# Reading a helix-turn-helix protein through antibody mutations

The target is an HTH cro/C1-type domain-containing protein. Everything below, structures and outcomes alike, is computed: no laboratory binding measurement supports any of it. Residues are numbered straight along each chain, not by an antibody scheme.

Target sequence: MAIRISLDEVMERSGVSVSGLAERIGITAANLSILKNNRARAVRFSTLSAICRELGCQPGDLLRFVPDAEGPQVGGAEDGD

Starting antibody, heavy and light variable domains: VH: EVQLVESGGGLVKPGGSLRLSCAASGFTLSEDHMSWVRQTPEKRLEWVATIIAYGLTRYFPDSVQGRFTISRDNAKNSLYLQMNSLRAEDTAVYYCARYYFRGPESYFDSWGQGTTVTVSS VL: DIVMTQTPLSLSVTPGQPASISCKSSQSLVSSKGNNYLNWYLQKPGQSPQLLIYLASKRASGVPDRFSGSGSGTDFTLKISRVEAEDVGVYYCLQTLRMTLTFGGGTKVEIK

In silico complex, binder last:
């Protein structure tokens, strides 16, 4: 079971850089990059809320359940915010 | 039941200013991307402004950048387009439109009937 | 800016005959996730534009299946399998890959 994060596409279409968005929402560019590259194991609701406000989207635009990715996830980065 | 009603169009001389309004009903305007799209006398459609849902980020094409401003008033559920330094090429019917933006889906799903702006000496 | 070019500028079609409209973009409309961000709209006489197709090929709700969209990358086509009188108006493509939206120049469809 996998939750797919679609932040990279929303950022691409919005014309927003990793460094720009990270600064606006108050997290490190490294932590945002982990989330953008679909490597995060967790995300805080406060981080989701800030992203949604800045990009004008809903959490459901950023997160999808993709059932074909069953089994343990290994090597993903922890949400260290 | 979604309705968008534009107003404020009229005749203005080059270099002048005009403020368009769009009253929304059937939805909460601040929860969606909102746009202005104009149709020239030659029947070309041109996007001229977007304000994103929930936030303050605004997008404009180069043709109006620095001259047009888009804003909303949440209490009145209304969208505004402030047009400054108007030129003859700004002559058009101006539509208020809701820009649906959910996941991979993006399109204009609701339009007003338009208000006419004529820029002429 | 992404330039959108439509051809032809106008069509005159006998009722019941097919019609085809081309839209070409100056840049690929494919996102990093493989979606083609191209819409088709119809503006009937005296009306505001209405959505026909999104994501290049998906019909909007209530749109008859005689309308179909195809293409990817930079080349897109709207086909009407059998043109009806209610299909007259001006057709526009729109790229939504970027927030800086651009329309095609329009194609007027008339019944002959």
């Amino acid at each position: 079971m996998a939750i797919r994060i679609s932040l990279d596409e929303v950022m691409e279409r919005s014309g927003v850089s990793v460094s720009g968005l990270a600064e606006r929402i108050g997290i490190t560019a490294a932590n945002l990059s982990i989330l953008k590259n679909n490597r995060a194991r967790a995300v805080r609701f406060s981080t989701l809320s800030a992203i949604c406000r800045e990009l004008g989207c809903q959490p459901g635009d950023l997160l999808r359940f993709v059932p074909d990715a069953e089994g343990p996830q290994v090597g993903g980065a922890e949400d260290g915010d | 039941e979604v309705q968008l009603v534009e107003s404020g169009g009229g005749l203005v001389k080059p270099g002048g200013s005009l403020r368009l309004s769009c009253a929304a009903s059937g939805f909460t305007l601040s929860e969606d991307h909102m746009s202005w799209v104009r149709q020239t006398p030659e029947k070309r459609l041109e996007w001229v402004a977007t304000i994103i849902a929930y936030g303050l980020t605004r997008y404009f094409p180069d043709s109006v950048q620095g001259r047009f401003t888009i804003s909303r008033d949440n209490a009145k559920n209304s969208l505004y387009l402030q047009m400054n330094s108007l030129r003859a090429e700004d002559t058009a019917v101006y539509y208020c439109a809701r820009y649906y933006f959910r996941g991979p889906e993006s399109y204009f799903d609701s339009w007003g009937q338009g208000t006419t702006v004529t820029v002429s000496s | 800016d992404i330039v959108m070019t439509q051809t032809p500028l106008s069509l005159s079609v006998t009722p019941g005959q097919p019609a085809s409209i081309s839209c070409k973009s100056s840049q690929s409309l494919v996102s990093s996730k493989g979606n083609n961000y191209l819409n088709w709209y119809l503006q009937k006489p005296g009306q505001s534009p209405q959505l026909l197709i999104y994501l290049a090929s998906k019909r909007a709700s209530g749109v008859p299946d005689r309308f179909s969209g195809s293409g990817s990358g930079t080349d897109f086509t709207l086909k009407i399998s059998r043109v009806e009188a209610e299909d007259v108006g001006v057709y526009y493509c729109l790229q939504t890959l970027r927030m800086t939206l651009t329309f095609g120049g329009g194609t007027k469809v008339e019944i002959k």

## Heavy-chain Phe101 to Trp, light-chain Ser31 to Lys and Leu97 to Thr

Does a candidate with these three mutations still hold onto the target as well as the starting antibody? Heavy-chain Phe101, in CDR-H3, packs against target Arg13. Light-chain Ser31, in CDR-L1, hydrogen-bonds to target Glu9 and rests against it. Light-chain Leu97, in CDR-L3, only grazes Arg13.

Yes, and the prediction is that it holds better, so all three mutations enter the baseline. Trp101 still packs on Arg13, and Thr97 still only grazes it. Lys31 now leans on Glu9 and Glu12 and forms a salt bridge with Glu12, while neighboring light-chain Ser32 gives up its own hydrogen bond to Glu12. A positive side chain beside two acids is a plausible source of the gain, but the three mutations can't be separated.

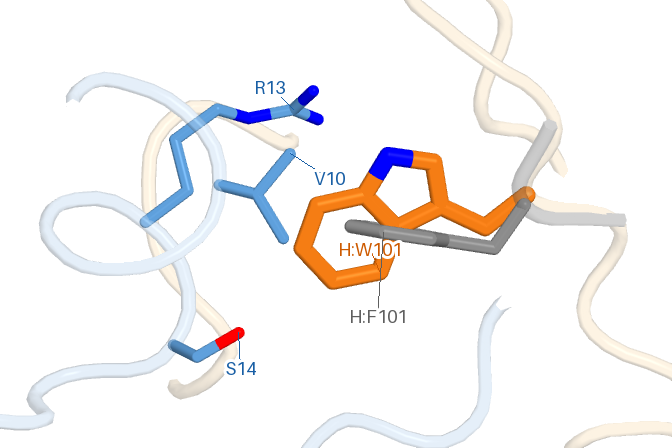
Heavy-chain Phe101 to Trp near target Val10, Arg13 and Ser14, with the old side chain in gray, the new one in orange and the target's residues in blue. The close-ups each come from a single predicted structure, whose polar contacts are dashed; the discussion ignores those that don't recur across predictions.

## Heavy-chain His33 to Ala, Trp101 to Tyr and Gly103 to Gln

If these three go in together, does binding go down? In the baseline, the side chain of heavy-chain His33, in CDR-H1, hydrogen-bonds to the backbone of target Gly56 and packs on that residue. Trp101 packs on Arg13. Heavy-chain Gly103, in CDR-H3, uses its backbone to hydrogen-bond to target Asp61.

Yes, it is predicted to drop, and the baseline stays. Gln103 looks busy: it hydrogen-bonds to Glu9 and Arg13, packs on Val10 and Asp61, and keeps the backbone bond to Asp61. But Ala33 has no steady contact, and Tyr101 merely grazes Val10, Arg13 and Asp61. The smaller side chains at 33 and 101 may cost more than Gln103 brings.

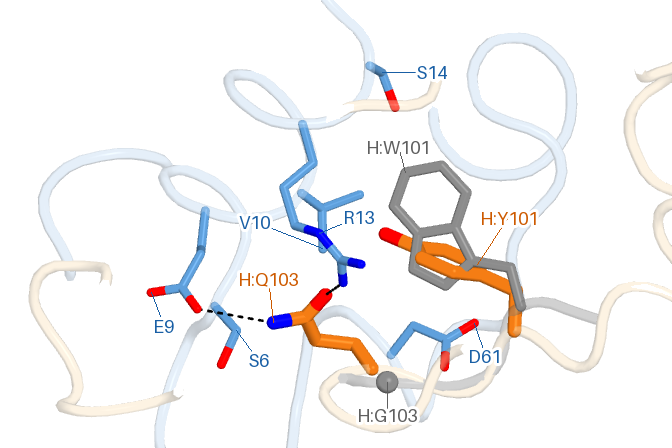
Heavy-chain Gly103 to Gln and Trp101 to Tyr, shown with target Glu9, Val10, Arg13 and Asp61 among the nearby residues.

## Heavy-chain Gly103 to Asp and light-chain Thr97 to Val

How would you classify the effect of this pair on interface affinity: enhancing, neutral or detrimental? Gly103 again offers its backbone hydrogen bond to Asp61, and light-chain Thr97 lightly touches Arg13.

Detrimental, by a wide margin, according to the prediction. The baseline is unchanged. The model can't settle on a reliable placement for this candidate, so there are no new contacts to read. One likely problem is charge: Asp103 would put a negative group close to target Asp61 and Glu9.

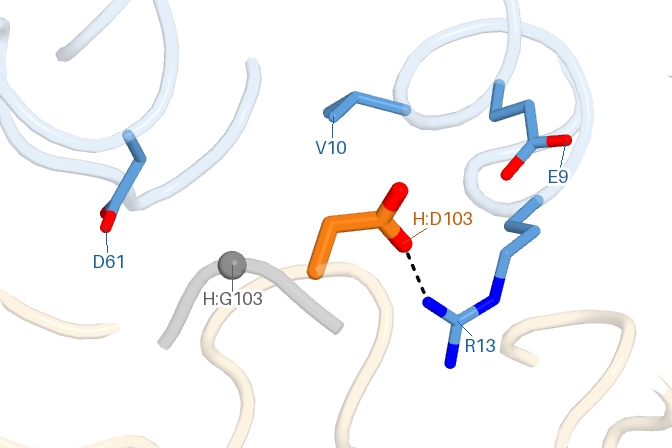
Heavy-chain Gly103 to Asp near target Glu9, Val10, Arg13 and Asp61.

## Heavy-chain Gly55 to Ala and light-chain Met99 to Gly

Is this candidate likely to gain or lose affinity for the target? Heavy-chain Gly55, in CDR-H2, just reaches target Arg53. Light-chain Met99, in CDR-L3, shares a backbone-to-backbone hydrogen bond with Arg13, and it packs on Ser14.

It is predicted to lose affinity, and heavily, so the baseline stands. No trustworthy arrangement emerges for the pair. Glycine at 99 has no side chain to pack on Ser14, which may contribute, though the change at 55 can't be ruled out.

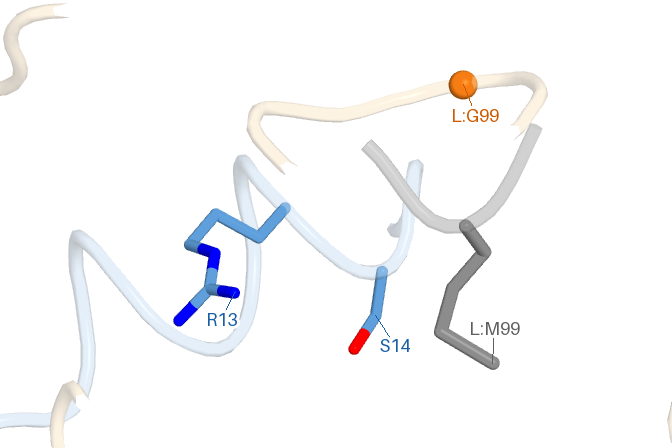
Light-chain Met99 to Gly beside target Arg13 and Ser14, with the variant laid onto the earlier design's pose.

## Heavy-chain Tyr99 to Ile and Pro104 to Ile, light-chain Thr96 to Asp

Does the antibody hold on as well with these three in place? Heavy-chain Tyr99 and Pro104, both in CDR-H3, make only slight contact with Arg13. Light-chain Thr96, in CDR-L3, gives Arg13 a backbone hydrogen bond.

No, the prediction is that it holds on far less well, and the baseline remains. Yet some contacts look richer. Asp96 keeps the backbone bond and adds a salt bridge to Arg13, while Ile104 packs on Glu9 and makes a backbone hydrogen bond to Arg13. Against that, Ile99 finds nothing steady, heavy-chain Ser106 loses its hydrogen bond to Arg13, and light-chain Lys31 no longer packs on Glu9. These contacts don't explain so large a fall.

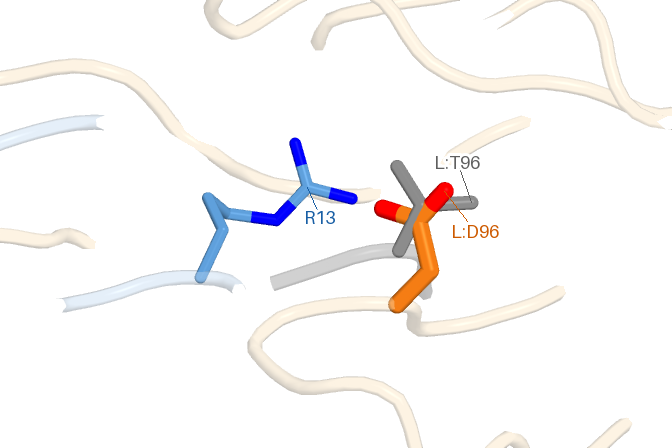
Light-chain Thr96 to Asp beside target Arg13.

## Heavy-chain Ala53 to Glu and light-chain Lys33 to Arg

With this pair introduced, does binding go down? Heavy-chain Ala53, in CDR-H2, sits against Gly56. Light-chain Lys33, in CDR-L1, packs on Glu9 and hydrogen-bonds to it through its backbone.

Yes, the predicted drop is large, and neither mutation is kept. The candidate has no dependable modelled pose. Arg33 preserves the positive charge, so charge loss there isn't the issue. Glu53 is much larger than alanine and may not fit against Gly56, but the pair was only tried together.

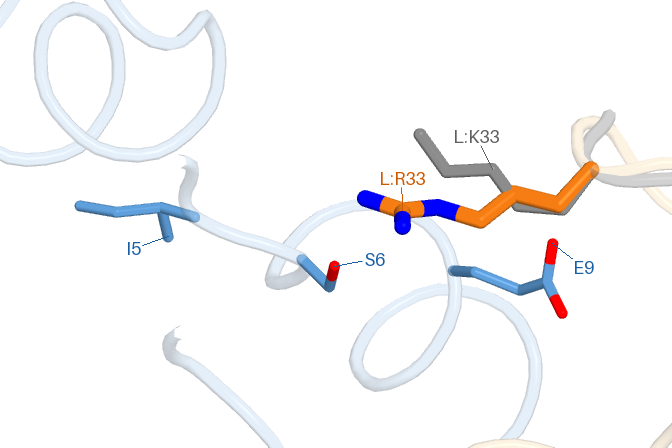
Light-chain Lys33 to Arg near target Ile5, Ser6 and Glu9, with the variant laid onto the earlier design's pose.

## Heavy-chain Tyr54 to Asn and light-chain Tyr37 to Asn

Enhancing, neutral or detrimental for affinity? Heavy-chain Tyr54, in CDR-H2, hydrogen-bonds to target Gln58. Light-chain Tyr37, in CDR-L1, hydrogen-bonds to Glu9 and packs on both Glu9 and Arg13.

Detrimental, and strongly so, in the prediction; the baseline carries on as it was. Again the model finds no placement worth trusting. Asparagine is polar but lacks tyrosine's broad aromatic ring, so lost packing surface is a reasonable suspect.

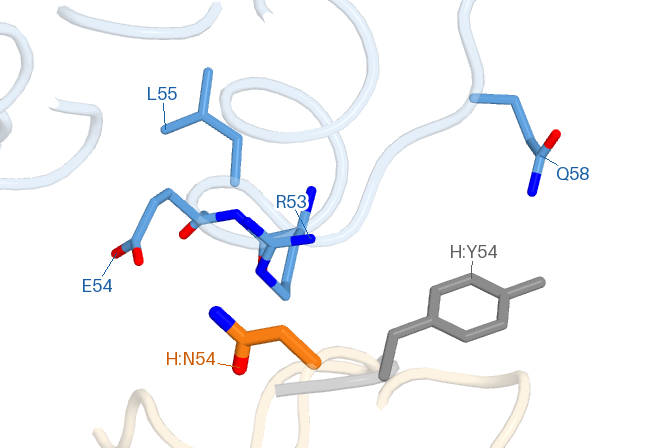
Heavy-chain Tyr54 to Asn near target Arg53, Glu54, Leu55 and Gln58, with the variant laid onto the earlier design's pose.

## Light-chain Lys31 to Ser, Asn35 to Tyr and Thr97 to Leu

Is affinity likely to rise or fall here? Two of these mutations restore starting residues. Lys31 currently holds its salt bridge with Glu12 and packs on Glu9 and Glu12. Light-chain Asn35, also in CDR-L1, grazes Glu9, and Thr97 grazes Arg13.

It is predicted to rise, and the new baseline carries Ser31, Tyr35 and Leu97 alongside Trp101. Ser31 recovers a hydrogen bond to Glu9, but the salt bridge is gone. Tyr35 and Leu97 touch the target no more firmly than their predecessors. The listed contacts don't account for the gain; they do show that Lys31's salt bridge isn't essential.

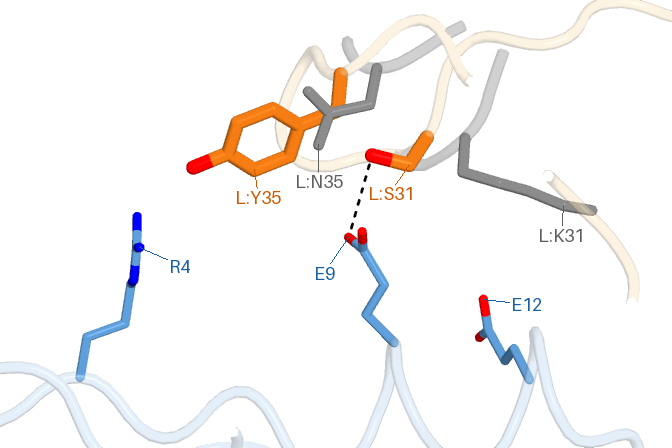
Light-chain Lys31 to Ser and Asn35 to Tyr near target Arg4, Glu9 and Glu12.

## Heavy-chain Tyr54 to Phe and Pro104 to Asn, light-chain Ser32 to Leu

Does this candidate keep its hold on the target? Tyr54 packs on Gly56 and hydrogen-bonds to Gln58. Pro104 lightly meets Arg13, and light-chain Ser32, in CDR-L1, has no steady contact.

No, it is expected to hold on less well, so the baseline is retained. Leu32 does gain ground, packing on Asp8 and Glu12 with a backbone hydrogen bond to Glu12. Asn104 touches nothing steadily, and Phe54 only grazes Arg53 and Gln58. Phenylalanine lacks tyrosine's hydroxyl, which probably explains the missing bond to Gln58, if not the whole result.

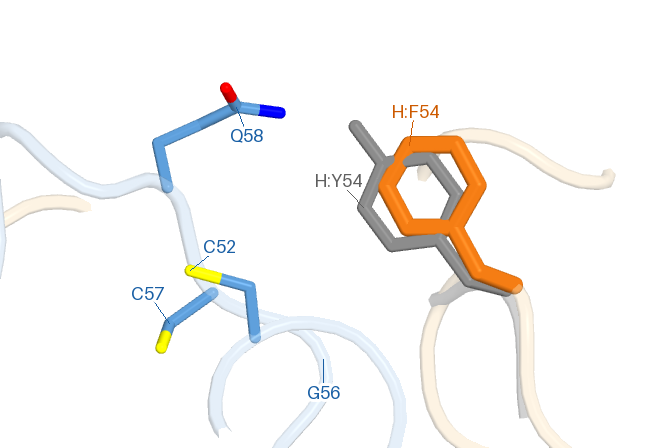
Heavy-chain Tyr54 to Phe near target Cys52, Gly56, Cys57 and Gln58.

## Heavy-chain Tyr54 to Phe and Trp101 to Tyr, light-chain Tyr37 to Lys

So does binding go down with these three? Tyr54 has the same Gly56 packing and Gln58 hydrogen bond as before. Trp101 packs on Val10 and Arg13, and Tyr37 hydrogen-bonds to Glu9 while packing on Glu9 and Arg13.

Yes, the model predicts a steep fall, and none of the three is adopted. The pose is too uncertain to give new contacts. Lys37 would bring a positive charge close to positive Arg13, a possible source of repulsion, but the two heavy-chain changes may matter as much.

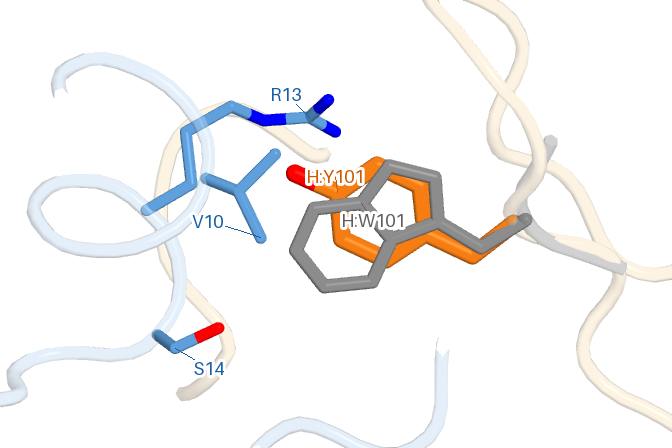
Heavy-chain Trp101 to Tyr near target Val10, Arg13 and Ser14, with the variant laid onto the earlier design's pose.

## Heavy-chain Ala53 to Gln and light-chain Ser32 to Leu

What is the effect on affinity: enhancing, neutral or detrimental? Ala53 packs on Gly56, and Ser32 still has no firm partner.

Detrimental, with a large predicted loss, and the baseline holds. On its own, Gln53 seems well placed: its side chain hydrogen-bonds to the backbone of Gly56 and packs there. Leu32 packs on Asp8 and makes a backbone hydrogen bond to Glu12. Meanwhile His33 loses both its contacts with Gly56, and Tyr54 loses its hydrogen bond to Gln58. The longer Gln53 may be crowding its neighbors.

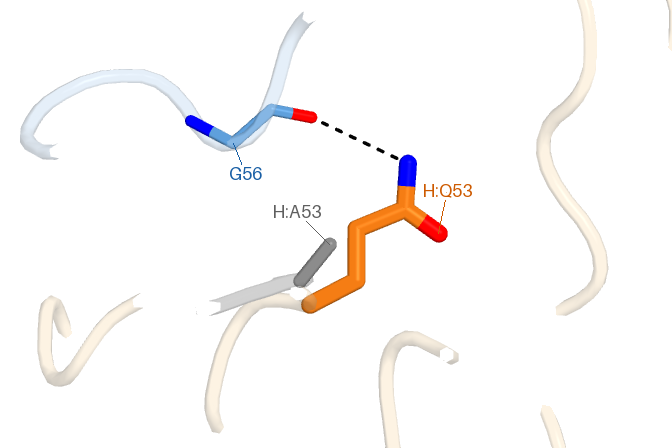
Heavy-chain Ala53 to Gln beside target Gly56.

## Heavy-chain Tyr59 to His and Gly103 to His

Would you expect this candidate to gain or lose affinity? The side chain of heavy-chain Tyr59, in CDR-H2, hydrogen-bonds to the backbone of Ser14. Gly103 supplies its backbone hydrogen bond to Asp61.

A gain is predicted, and both histidines join the baseline. His59 only grazes Ser14, so that bond is lost. His103 keeps the backbone bond and now packs on Glu9, Val10 and Asp61. Trp101 also packs on Asp61, and light-chain Arg98 packs on Arg13, although His33 loses its hydrogen bond to Gly56. The added packing surface at 103 is the likelier source of the gain, though His59 came with it.

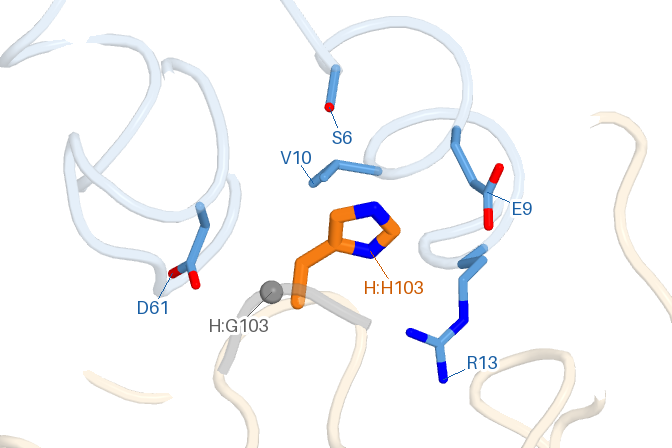
Heavy-chain Gly103 to His near target Ser6, Glu9, Val10, Arg13 and Asp61.

## Heavy-chain Ile52 to Thr and light-chain Thr96 to Tyr

Does the interface survive this pair as well as before? Heavy-chain Ile52, in CDR-H2, grazes Leu55 and Gly56. Thr96 makes its backbone hydrogen bond to Arg13.

No, it is predicted to hold on far less well, leaving the baseline in place. Thr52 has no steady contact, and Tyr96 grazes Arg13 without the backbone bond. Light-chain Ser31 and Tyr37 lose their hydrogen bonds to Glu9, and Leu97 loses a backbone bond to Arg13. New contacts from heavy-chain Leu56 to Arg53 and from His103 to Glu9 don't make up for this. Tyrosine's bulk at 96 may disturb the light-chain side.

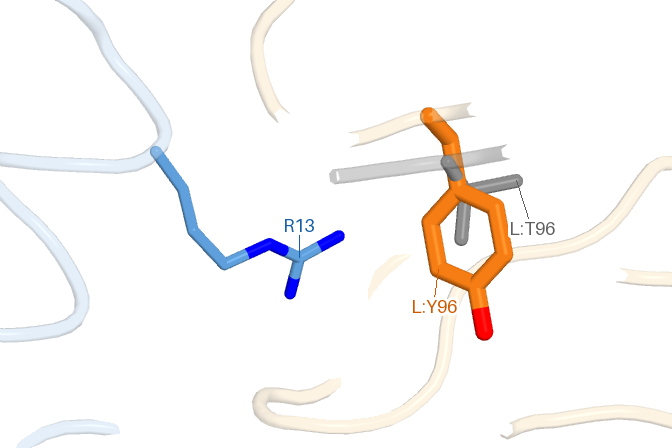
Light-chain Thr96 to Tyr beside target Arg13.

## Heavy-chain Tyr54 to Ser, light-chain Tyr35 to Met and Tyr37 to Leu

Three tyrosines leave at once: does binding drop? Tyr54 packs on Gly56, hydrogen-bonds to Gln58 and makes a backbone hydrogen bond to Arg53. Tyr35 grazes Arg4, Glu9 and Arg64. Tyr37 hydrogen-bonds to Glu9 and packs on Arg13.

Yes, a drop is predicted, and the baseline keeps its tyrosines. Ser54 packs on Arg53 and hydrogen-bonds to its backbone, but the Gly56 and Gln58 contacts disappear. Met35 finds nothing steady. Leu37 still packs on Arg13, but its nonpolar side chain can't replace the hydrogen bond to Glu9. Light-chain Lys33 also loses its salt bridge with Asp8.

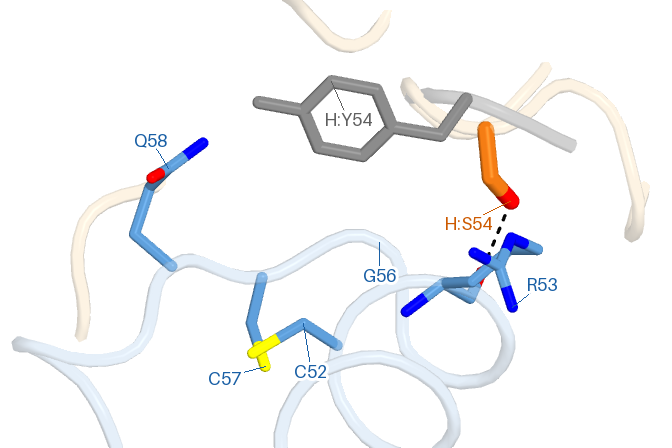
Heavy-chain Tyr54 to Ser near target Cys52, Arg53, Gly56, Cys57 and Gln58.

## Heavy-chain Trp101 to Tyr, Arg102 to Met and His103 to Tyr

Is this rewrite of CDR-H3 enhancing, neutral or detrimental? Trp101 packs on Val10, Arg13 and Asp61. Heavy-chain Arg102 grazes Gln58 and Asp61. His103 packs on Glu9, Val10 and Asp61, with its backbone bond to Asp61.

Detrimental, by a large predicted margin, and the baseline is untouched. No reliable pose comes out, so the contacts can't say why. Tyr103 is aromatic like histidine, which suggests that aromaticity alone may not be enough there.

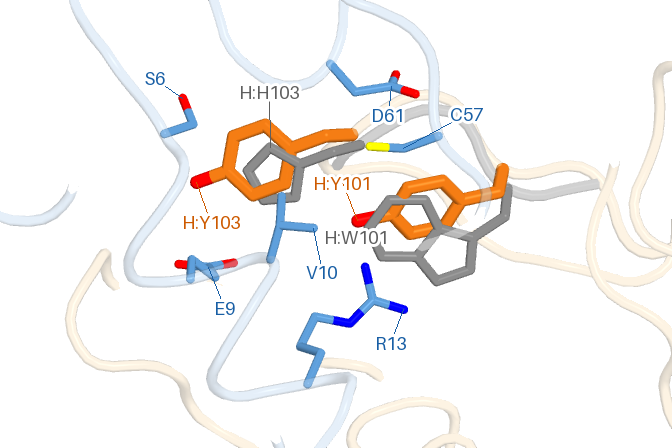
Heavy-chain His103 to Tyr and Trp101 to Tyr, shown with target Glu9, Val10, Arg13 and Asp61 among the nearby residues.

## The best design and what this target wants

The overall best is the candidate that brought in His59 and His103. It differs from the starting antibody by heavy-chain Trp101, His59 and His103 and light-chain Tyr35, and it is predicted to bind far better.

Final antibody, heavy and light variable domains: VH: EVQLVESGGGLVKPGGSLRLSCAASGFTLSEDHMSWVRQTPEKRLEWVATIIAYGLTRHFPDSVQGRFTISRDNAKNSLYLQMNSLRAEDTAVYYCARYYWRHPESYFDSWGQGTTVTVSS VL: DIVMTQTPLSLSVTPGQPASISCKSSQSLVSSKGYNYLNWYLQKPGQSPQLLIYLASKRASGVPDRFSGSGSGTDFTLKISRVEAEDVGVYYCLQTLRMTLTFGGGTKVEIK

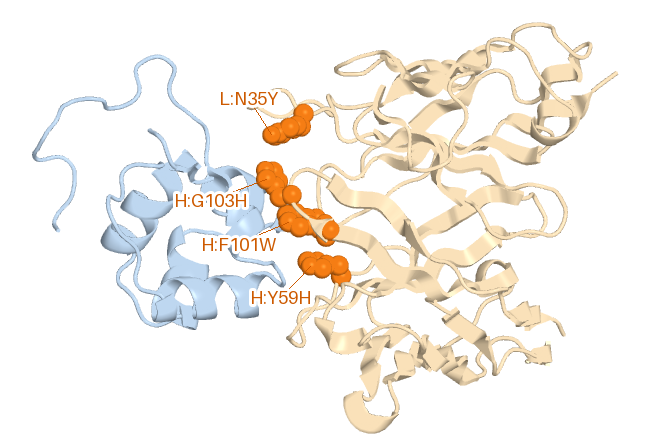
The whole final complex, with the target in pale blue, the antibody in pale orange and the side chains that differ from the start as orange spheres.

Every candidate combined at least two mutations, so these lessons are what the predictions favor, not proven effects of single residues.

In CDR-H3, they favor a large aromatic at 101, packed on Val10, Arg13 and Asp61. Trp arrived with a gain, and every candidate that swapped it for Tyr lost. At 103, His did well, while candidates with Gln, Asp or Tyr did not; a negative charge looks especially risky near Asp61.

In CDR-H2, keep Tyr54, which can both pack on Gly56 and hydrogen-bond to Gln58. Candidates with Asn, Phe or Ser there all fell. Keep 53 small: both Glu and Gln came with large losses, even though Gln made contacts of its own.

On the light chain, Tyr37 pairs a hydrogen bond to Glu9 with packing on Arg13, and Asn, Lys and Leu all came with losses. Lys33 suits acidic Asp8 and Glu9, and its one replacement, Arg, came with a large loss. Thr96 is best left alone, since Asp and Tyr both accompanied steep falls. Position 31 is more forgiving: Ser and Lys each appeared in an improved design.

Above all, be wary of counting contacts. Asp96, Gln53 and Gln103 each gained some, yet their candidates were all predicted to bind worse. A new contact helps only if the rest of the interface stays in place.